# Nanobody Recognition of a Bacterial Nucleotidyl Transferase Domain

The target is a bacterial polymerase nucleotidyl transferase domain-containing protein, and the binder is a 122-residue nanobody.

Target sequence: MNRENLIAFLKAHGAEIRGYGVKSLALFGSVARDEATANSDIDLLVEFDGKVTFDCYMDLKFFLEDSLGCPVDVVSKKMLKPQIRDVIETEAIYVS

Starting nanobody: EVQLVESGGGLVQPGRSLTLSCAASGFTSYKTLMGWYRQAPGKQRELVALIFRDYTFYADSVKGRFTISRDNAKNSIYLQMNSLRPEDTALYYCAKEKGFLEDSPSDEYYYWGQGTQVTVSS

Predicted starting complex, target first:
């Protein structure tokens, strides 16, 4: 999955993604750097509107994996230590 | 079962180098925020370095002298410590940080190793 197609997909499905409790979503990692290979996971930095349940997290993850056909790692922005979150945010590409 | 086993500590002279190792089991180090902390006698434990995916962070006191790294094949992280100073003397702990979901069963707990002693003295 190339970066531009991923961005277009996420924007097109913005309402559905917000339905899982997502306040904001960004790409990070190799896909954000446009360095992803066929075997790369897609790394998404997600801010939720409140406490997310395990079921809600898994439903979002499965929706994305089923739609994209590759592994997706959903990382909660609130749960990252500020020090490493700030480093990730320097290259993050926000989609919503 | 999550386990973290540190090694590589010792007594060294100022200006010398050491490499600390942390072998992780029970989880995948690449998918988890990991780091090194240290505690000198009578002081609070302090953060030294963090690693997550390809991202790293260093405390100001060690920036430019210490390098954190990971070997995914060995599920291990390392701390290369160069230009060691007496103030680097401490018990160094490898840590697995809490996960990215508040209620995720896969990452609910912090884990610490038993620590490895680094002593920098002439």
């Amino acid at each position: 999955m190339n970066r531009e197609n991923l961005i277009a997909f996420l924007k097109a499905h913005g309402a559905e993604i917000r339905g899982y409790g997502v306040k904001s979503l960004a790409l990070f990692g190799s896909v954000a750097r446009d360095e992803a290979t066929a075997n790369s996971d897609i790394d998404l930095l997600v801010e939720f509107d409140g406490k997310v349940t395990f079921d809600c997290y898994m439903d979002l993850k499965f929706f994305l994996e089923d739609s994209l056909g590759c592994p997706v790692d959903v990382v909660s922005k609130k749960m990252l230590k500020p020090q490493i979150r700030d480093v990730i945010e320097t290259e993050a590409i926000y989609v919503s | 079962e999550v386990q973290l086993v540190e090694s590589g500590g010792g007594l060294v002279q100022p200006g010398r180098s050491l490499t600390l190792s942390c072998a992780a089991s029970g989880f995948t180090s690449y998918k988890t925020l990991m780091g090194w902390y240290r505690q000198a006698p009578g002081k609070q434990r302090e953060l030294v370095a963090l690693i997550f995916r390809d991202y790293t962070f260093y405390a100001d006191s060690v920036k430019g002298r210490f390098t954190i790294s990971r070997d995914n094949a060995k599920n291990s992280i390392y701390l290369q410590m160069n230009s060691l100073r007496p103030e680097d003397t401490a018990l160094y702990y490898c840590a697995k940080e809490k996960g990215f979901l508040e209620d995720s069963p896969s990452d609910e707990y912090y884990y610490w190793g038993q620590g490895t002693q680094v002593t920098v003295s002439s």

The target site combines a hydrophobic surface (F28, V75, I84, V87, I88), charged residues (R33, D43, D73, E91) and a loop carrying M79 and K81. The binder's CDR2 lays F52 and Y55 on the hydrophobic surface and forms salt bridges through R53 and D54, while CDR1 and CDR3 meet the loop. Numbering runs sequentially along each chain, without an antibody scheme.

All structures and binding effects here come from computation, not measurement.

## 1. R53K

Binder R53, in CDR2, forms salt bridges with target D43 and D73. Carrying R53K, the nanobody is predicted to bind better than the starting design, and it becomes the current lead. Lysine keeps both bridges and also rests against target F28 and D43, suggesting that its slimmer tip fits better while delivering the same charge.

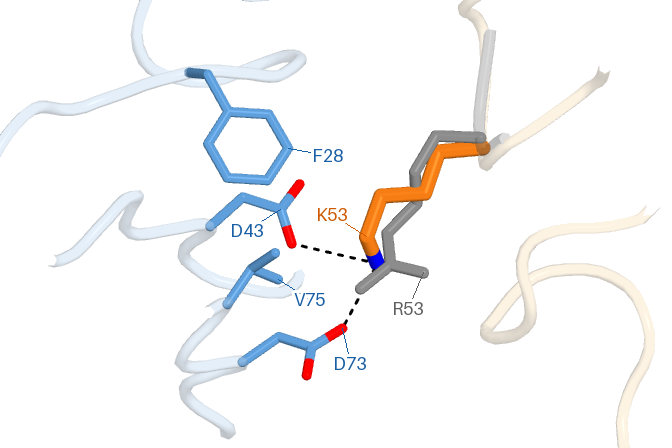
R53K beside target F28, D43 and D73, with the old side chain gray, the new one orange and target residues blue. In every panel, a dashed line is a polar contact in that particular model; some don't hold up in repeat predictions, and the text doesn't count them.

## 2. L50V

Binder L50, in CDR2, lies against target K81 and I84. With L50V, predicted binding deteriorates sharply versus the current lead, and leucine stays. Valine reaches I84 but not K81, so it is probably too short. A new hydrogen bond from binder Y37 to target K81 apparently cannot compensate.

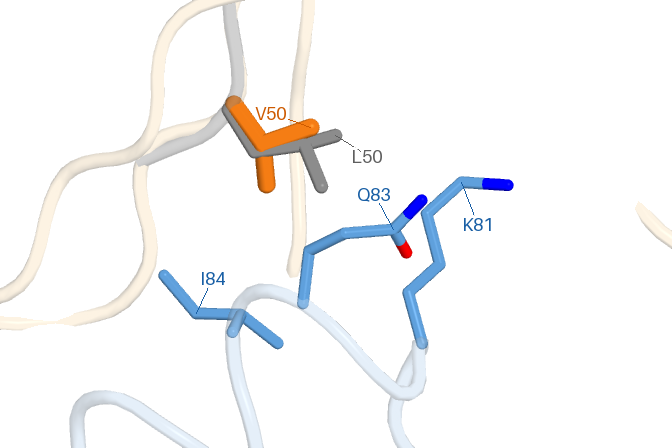
L50V with target K81, Q83 and I84.

## 3. D54I and Y55M

Binder D54 pairs with target R33. Binder Y55 nestles among target F28, G29, I84, V87, I88 and E91, hydrogen-bonding to E91 and the G29 backbone. Together, the mutations push predicted binding steeply downward, and neither is kept. No reliable bound arrangement emerges. Losing both a salt bridge and a well-connected ring is a plausible cause, though their shares cannot be separated.

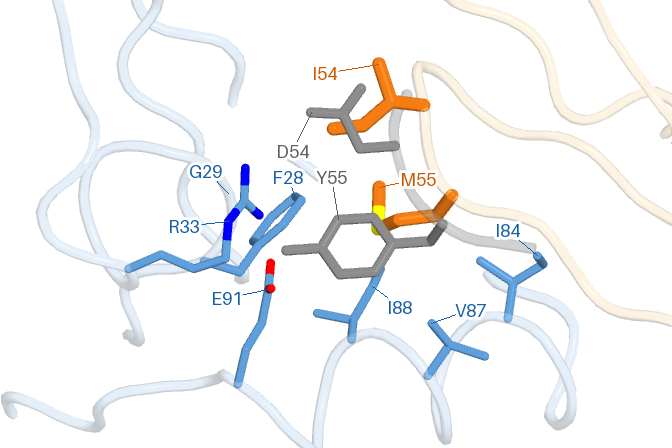
D54I and Y55M with target F28, G29, R33, I88 and E91.

## 4. F57Q

Binder F57, in CDR2, leans on target Q83. The F57Q variant is expected to associate far less readily than the current lead and is set aside. Glutamine only grazes target Q83, I84 and V87, which suggests that this helix needs the broad face of a ring against it.

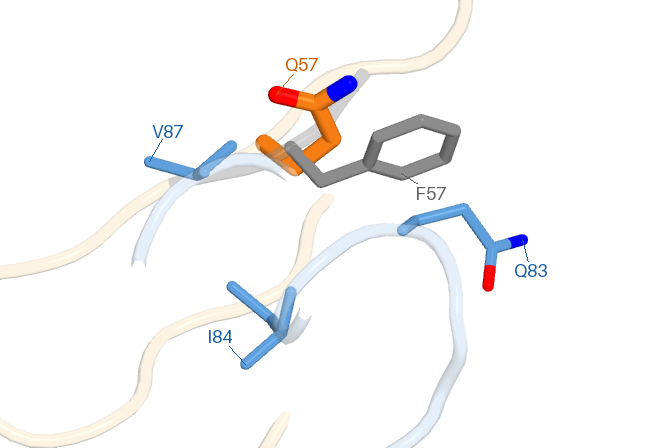
F57Q with target Q83, I84 and V87.

## 5. D54E

This mutation lengthens the binder acid that pairs with target R33. Carrying D54E, the binder is predicted to bind much like the current lead, which stands. Glutamate preserves the salt bridge but approaches the negative charges of target D43 and E91, so the extra reach seems to offer no net benefit.

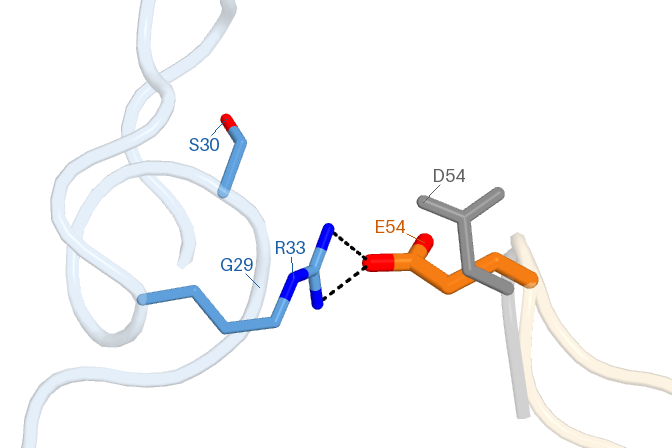
D54E with target G29, S30 and R33.

## 6. E97H, E102F, P105L and Y110W

In the binder's CDR3, E97 forms a salt bridge with target K81, E102 touches target M79, P105 meets target F54, and Y110 skims target K81. With all four mutations, modelled binding deteriorates, and the candidate is dropped.

Binder H97 now meets target M79, L105 meets target P82, and W110 lies against target K81, while F102 makes only glancing contact. The lost salt bridge may matter, but no single mutation can be blamed.

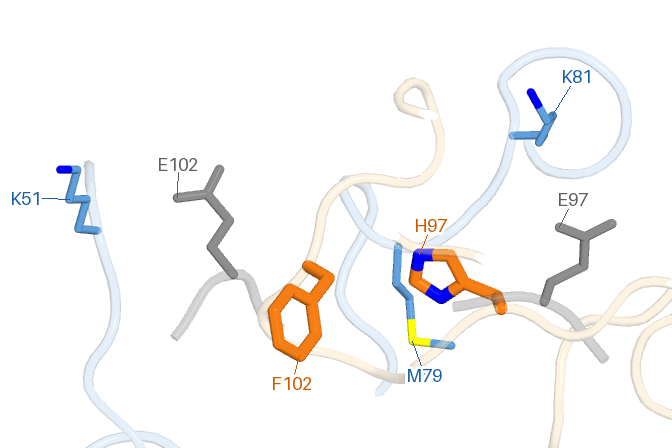
E97H and E102F with target K51, M79 and K81.

## 7. L33F, F52I, K53E and F57R

Binder L33 touches target K81 and I84, and binder F52 covers target F28, V75 and I88. Binder K53 bridges target D43 and D73, while binder F57 meets target Q83. The combination drives predicted binding far downward and is discarded. The model cannot place this binder with confidence. Repulsion between binder E53 and the target's aspartates is one likely contributor.

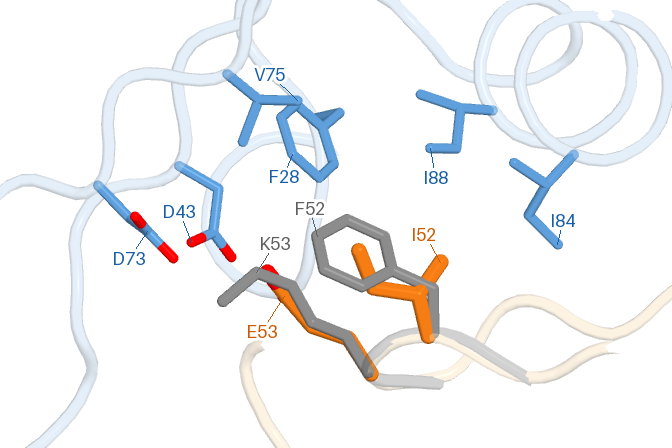
F52I and K53E, laid onto the earlier design's pose, with target F28, D43, D73 and V75.

## 8. S104G

Binder S104, in CDR3, only brushes target F54. The S104G variant is expected to associate about as readily as the current lead and is not adopted. Glycine makes no lasting target contact, and the serine probably contributes little to begin with.

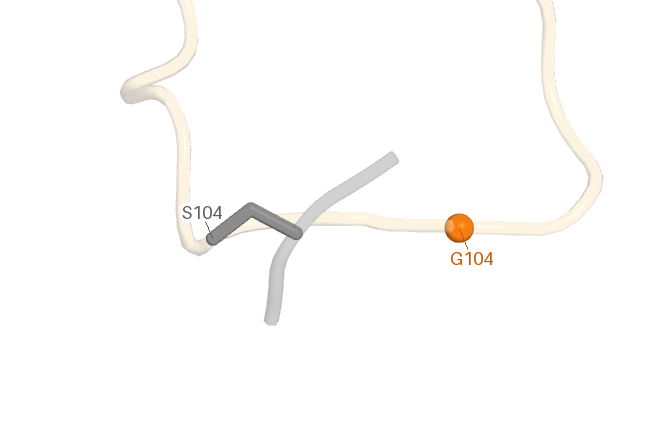
S104G, with the old binder laid onto the new pose and no target residue close enough to draw.

## 9. L33E

Binder L33, in CDR1, sits against target K81 and I84. Carrying L33E, the binder is predicted to bind better, and it becomes the current lead. Glutamate retains both contacts and adds a hydrogen bond to the K81 backbone. Its methylene groups appear to stand in for leucine, while its carboxylate supplies an acceptor that a hydrocarbon lacks.

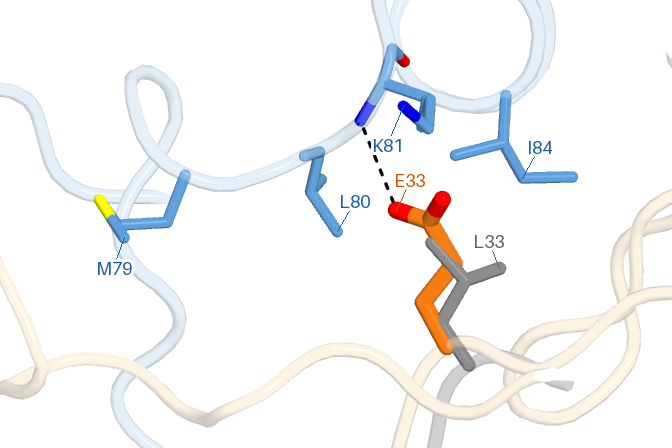
L33E with target M79, L80, K81 and I84.

## 10. E102A

In the current lead, binder E102 has no stable partner on the target. With E102A, computed binding holds steady, and the lead is unchanged. Alanine touches target M79, but so small a contact seems to add little, and the charge appears dispensable.

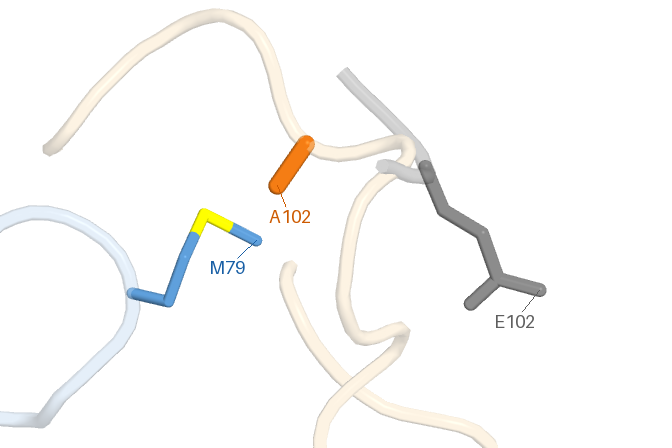
E102A with target M79.

## 11. D54E and S104G

Binder D54 pairs with target R33, whereas binder S104 has no persistent contact. The two mutations move predicted binding essentially nowhere, and the lead stands. Binder E54 keeps the bridge while nearing the like charge of target E91, and G104 stays unengaged. This agrees with the neutral result of each mutation alone.

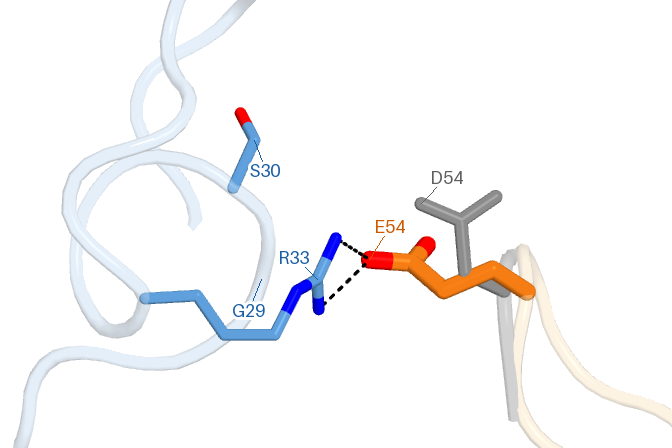
D54E with target G29, S30 and R33.

## 12. L50V, Y55H, G99W and Y110Q

Binder L50 and Y110 both contact target K81, binder Y55 spans the hydrophobic surface, and binder G99 lightly touches target M79. The variant is expected to associate far less readily than the current lead and is rejected.

Binder V50 and Q110 both lose target K81. Binder H55 keeps a hydrogen bond to target E91 but gives up target G29 and I84, while binder W99 gains target V75. L50V is very costly alone in an earlier lead, so the harm done by the other mutations is uncertain.

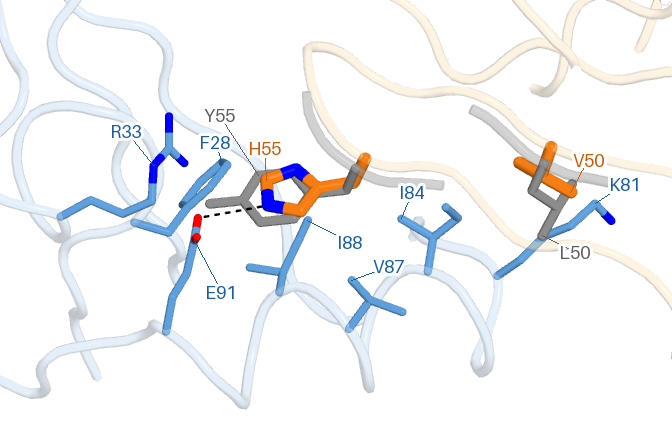
Y55H and L50V with target F28, K81, I84, V87, I88 and E91.

## 13. D54W

A bulky, uncharged ring replaces the binder aspartate that pairs with target R33. Carrying D54W, the binder is predicted to bind worse than the current lead, so aspartate remains. Tryptophan finds no stable contact. Since glutamate is tolerated here, the missing salt bridge is the likeliest explanation.

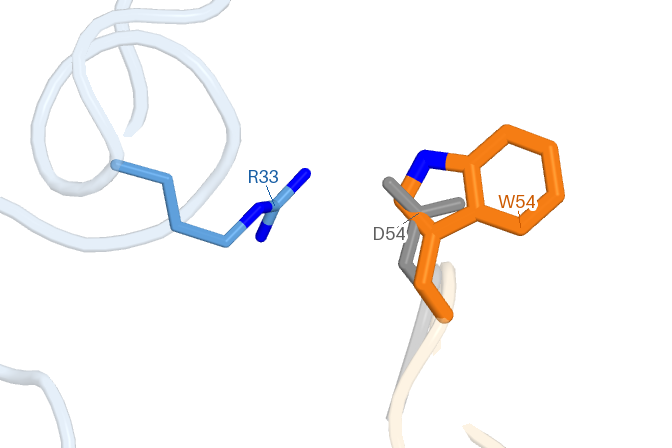
D54W with target R33.

## 14. K53E, D54T, Y55R and F57R

Binder K53 and D54 provide the CDR2 salt bridges, while binder Y55 and F57 cover the target's hydrophobic surface and Q83. With all four replaced, predicted binding deteriorates severely, and the lead is retained. No trustworthy complex is obtained. Disrupted charge pairing and the loss of two rings probably act together.

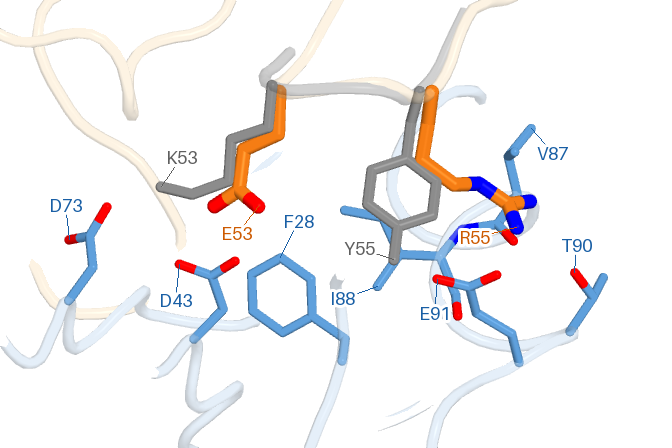
Y55R and K53E, laid onto the earlier design's pose, with target F28, D43, D73 and E91.

## 15. D54E and F57Y

Binder D54 engages target R33, and binder F57 rests on target Q83. The pair leaves predicted binding about where it is and is not carried forward. Binder E54 holds the bridge, again near target E91, and binder Y57 holds target Q83. Unlike glutamine, tyrosine preserves the ring, which may explain why it is tolerated.

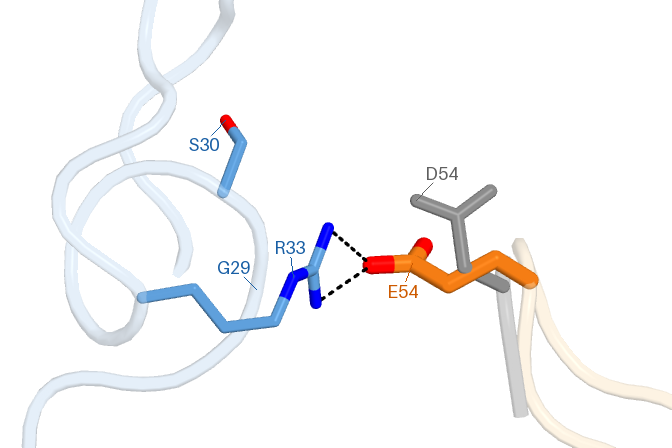
D54E with target G29, S30 and R33.

## 16. F57Y and E97N

Binder F57 contacts target Q83, and in the current lead binder E97 only grazes target M79. The variant is expected to associate more readily, and it takes over as the current lead.

Binder Y57 touches target V87 as well as Q83, and binder N97 hydrogen-bonds to the backbone of target M79. An amide can donate a hydrogen bond where a carboxylate cannot. The neutral showing of F57Y alongside D54E points toward E97N, although neither mutation is tested alone.

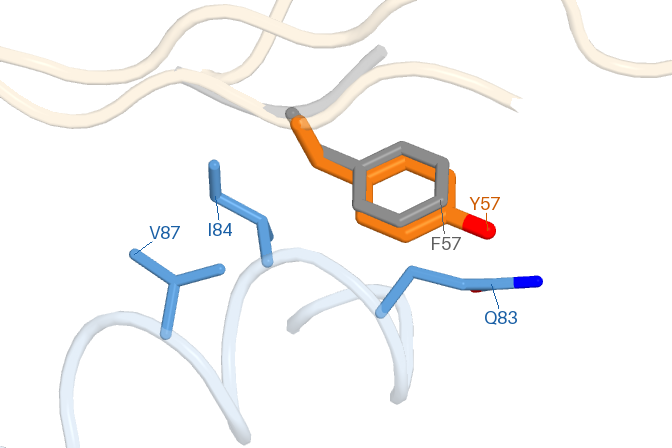
F57Y with target Q83, I84 and V87.

## 17. S104G

Binder S104 still lacks a steady partner. Carrying S104G, the binder is predicted to bind like the current lead, which stays in place. Glycine makes no lasting contact either, consistent with a position outside the working interface.

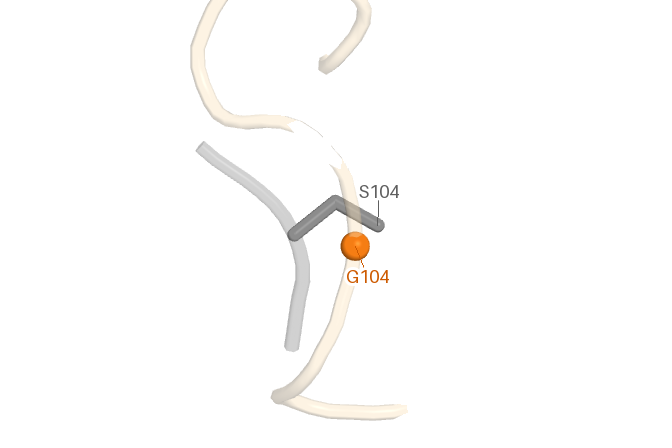
S104G, with no target residue close enough to draw.

## 18. T56I, E102A, S104G and Y110N

Binder T56 skims target I84 and V87, binder E102 brushes target M79, binder S104 is unengaged, and binder Y110 lies against target K81. With these mutations, predicted binding improves over the current lead, and all four are kept.

Binder N110 hydrogen-bonds to target K81, which also gains a salt bridge with binder E33. Binder I56 remains marginal, and A102 and G104 make no steady contact. Better polar pairing around K81 is a plausible cause. E102A and S104G are each neutral alone, but the effects of Y110N and T56I are not separated.

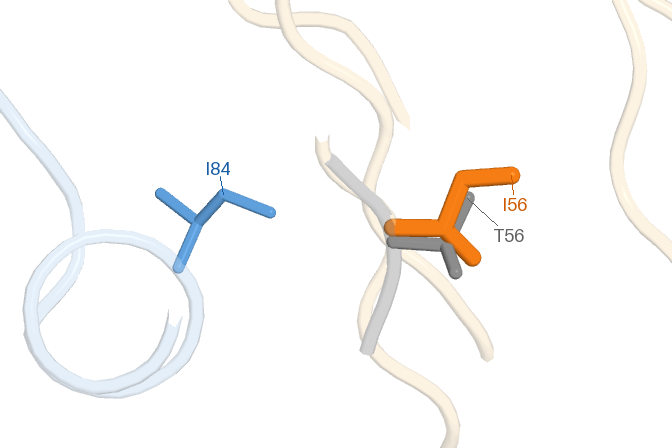
T56I with target I84.

## The resulting design

Candidate 18 is the best overall and is predicted to bind far better than the start, with a confidently modelled interface. It carries L33E, R53K, T56I, F57Y, E97N, E102A, S104G and Y110N.

Final sequence: EVQLVESGGGLVQPGRSLTLSCAASGFTSYKTEMGWYRQAPGKQRELVALIFKDYIYYADSVKGRFTISRDNAKNSIYLQMNSLRPEDTALYYCAKNKGFLADGPSDEYNYWGQGTQVTVSS

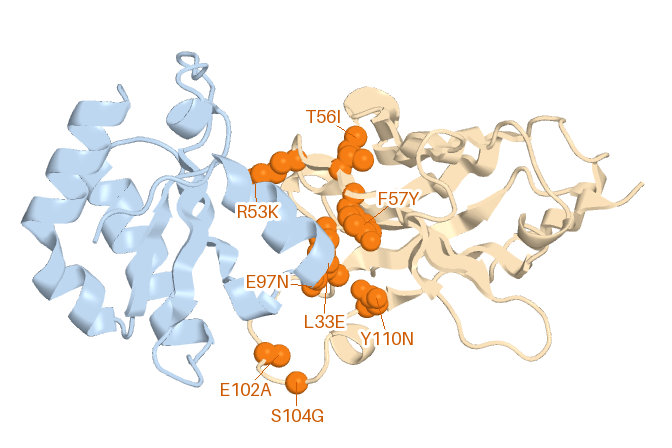
The final complex, with the target pale blue, the binder pale orange and side chains that differ from the start as orange spheres.

## What this target wants from a binder

The predictions favor a CDR2 that matches the target's charges: lysine at binder position 53 for target D43 and D73, and either acid at position 54 for target R33. Binder F52 and Y55 cover the hydrophobic surface, although they are changed only in combinations. Position 50 favors leucine's reach, and position 57 an aromatic ring against target Q83.

Along the target's M79 to K81 loop, the predictions favor polar partners: glutamate at binder position 33 and, less certainly, asparagines at 97 and 110. Binder positions 102 and 104 tolerate small residues.

The changes to avoid in the binder are shortening L50, trading the ring at 57 for glutamine, replacing the acid at 54 with a bulky neutral group, and stripping charge pairs and aromatic rings from CDR2 together.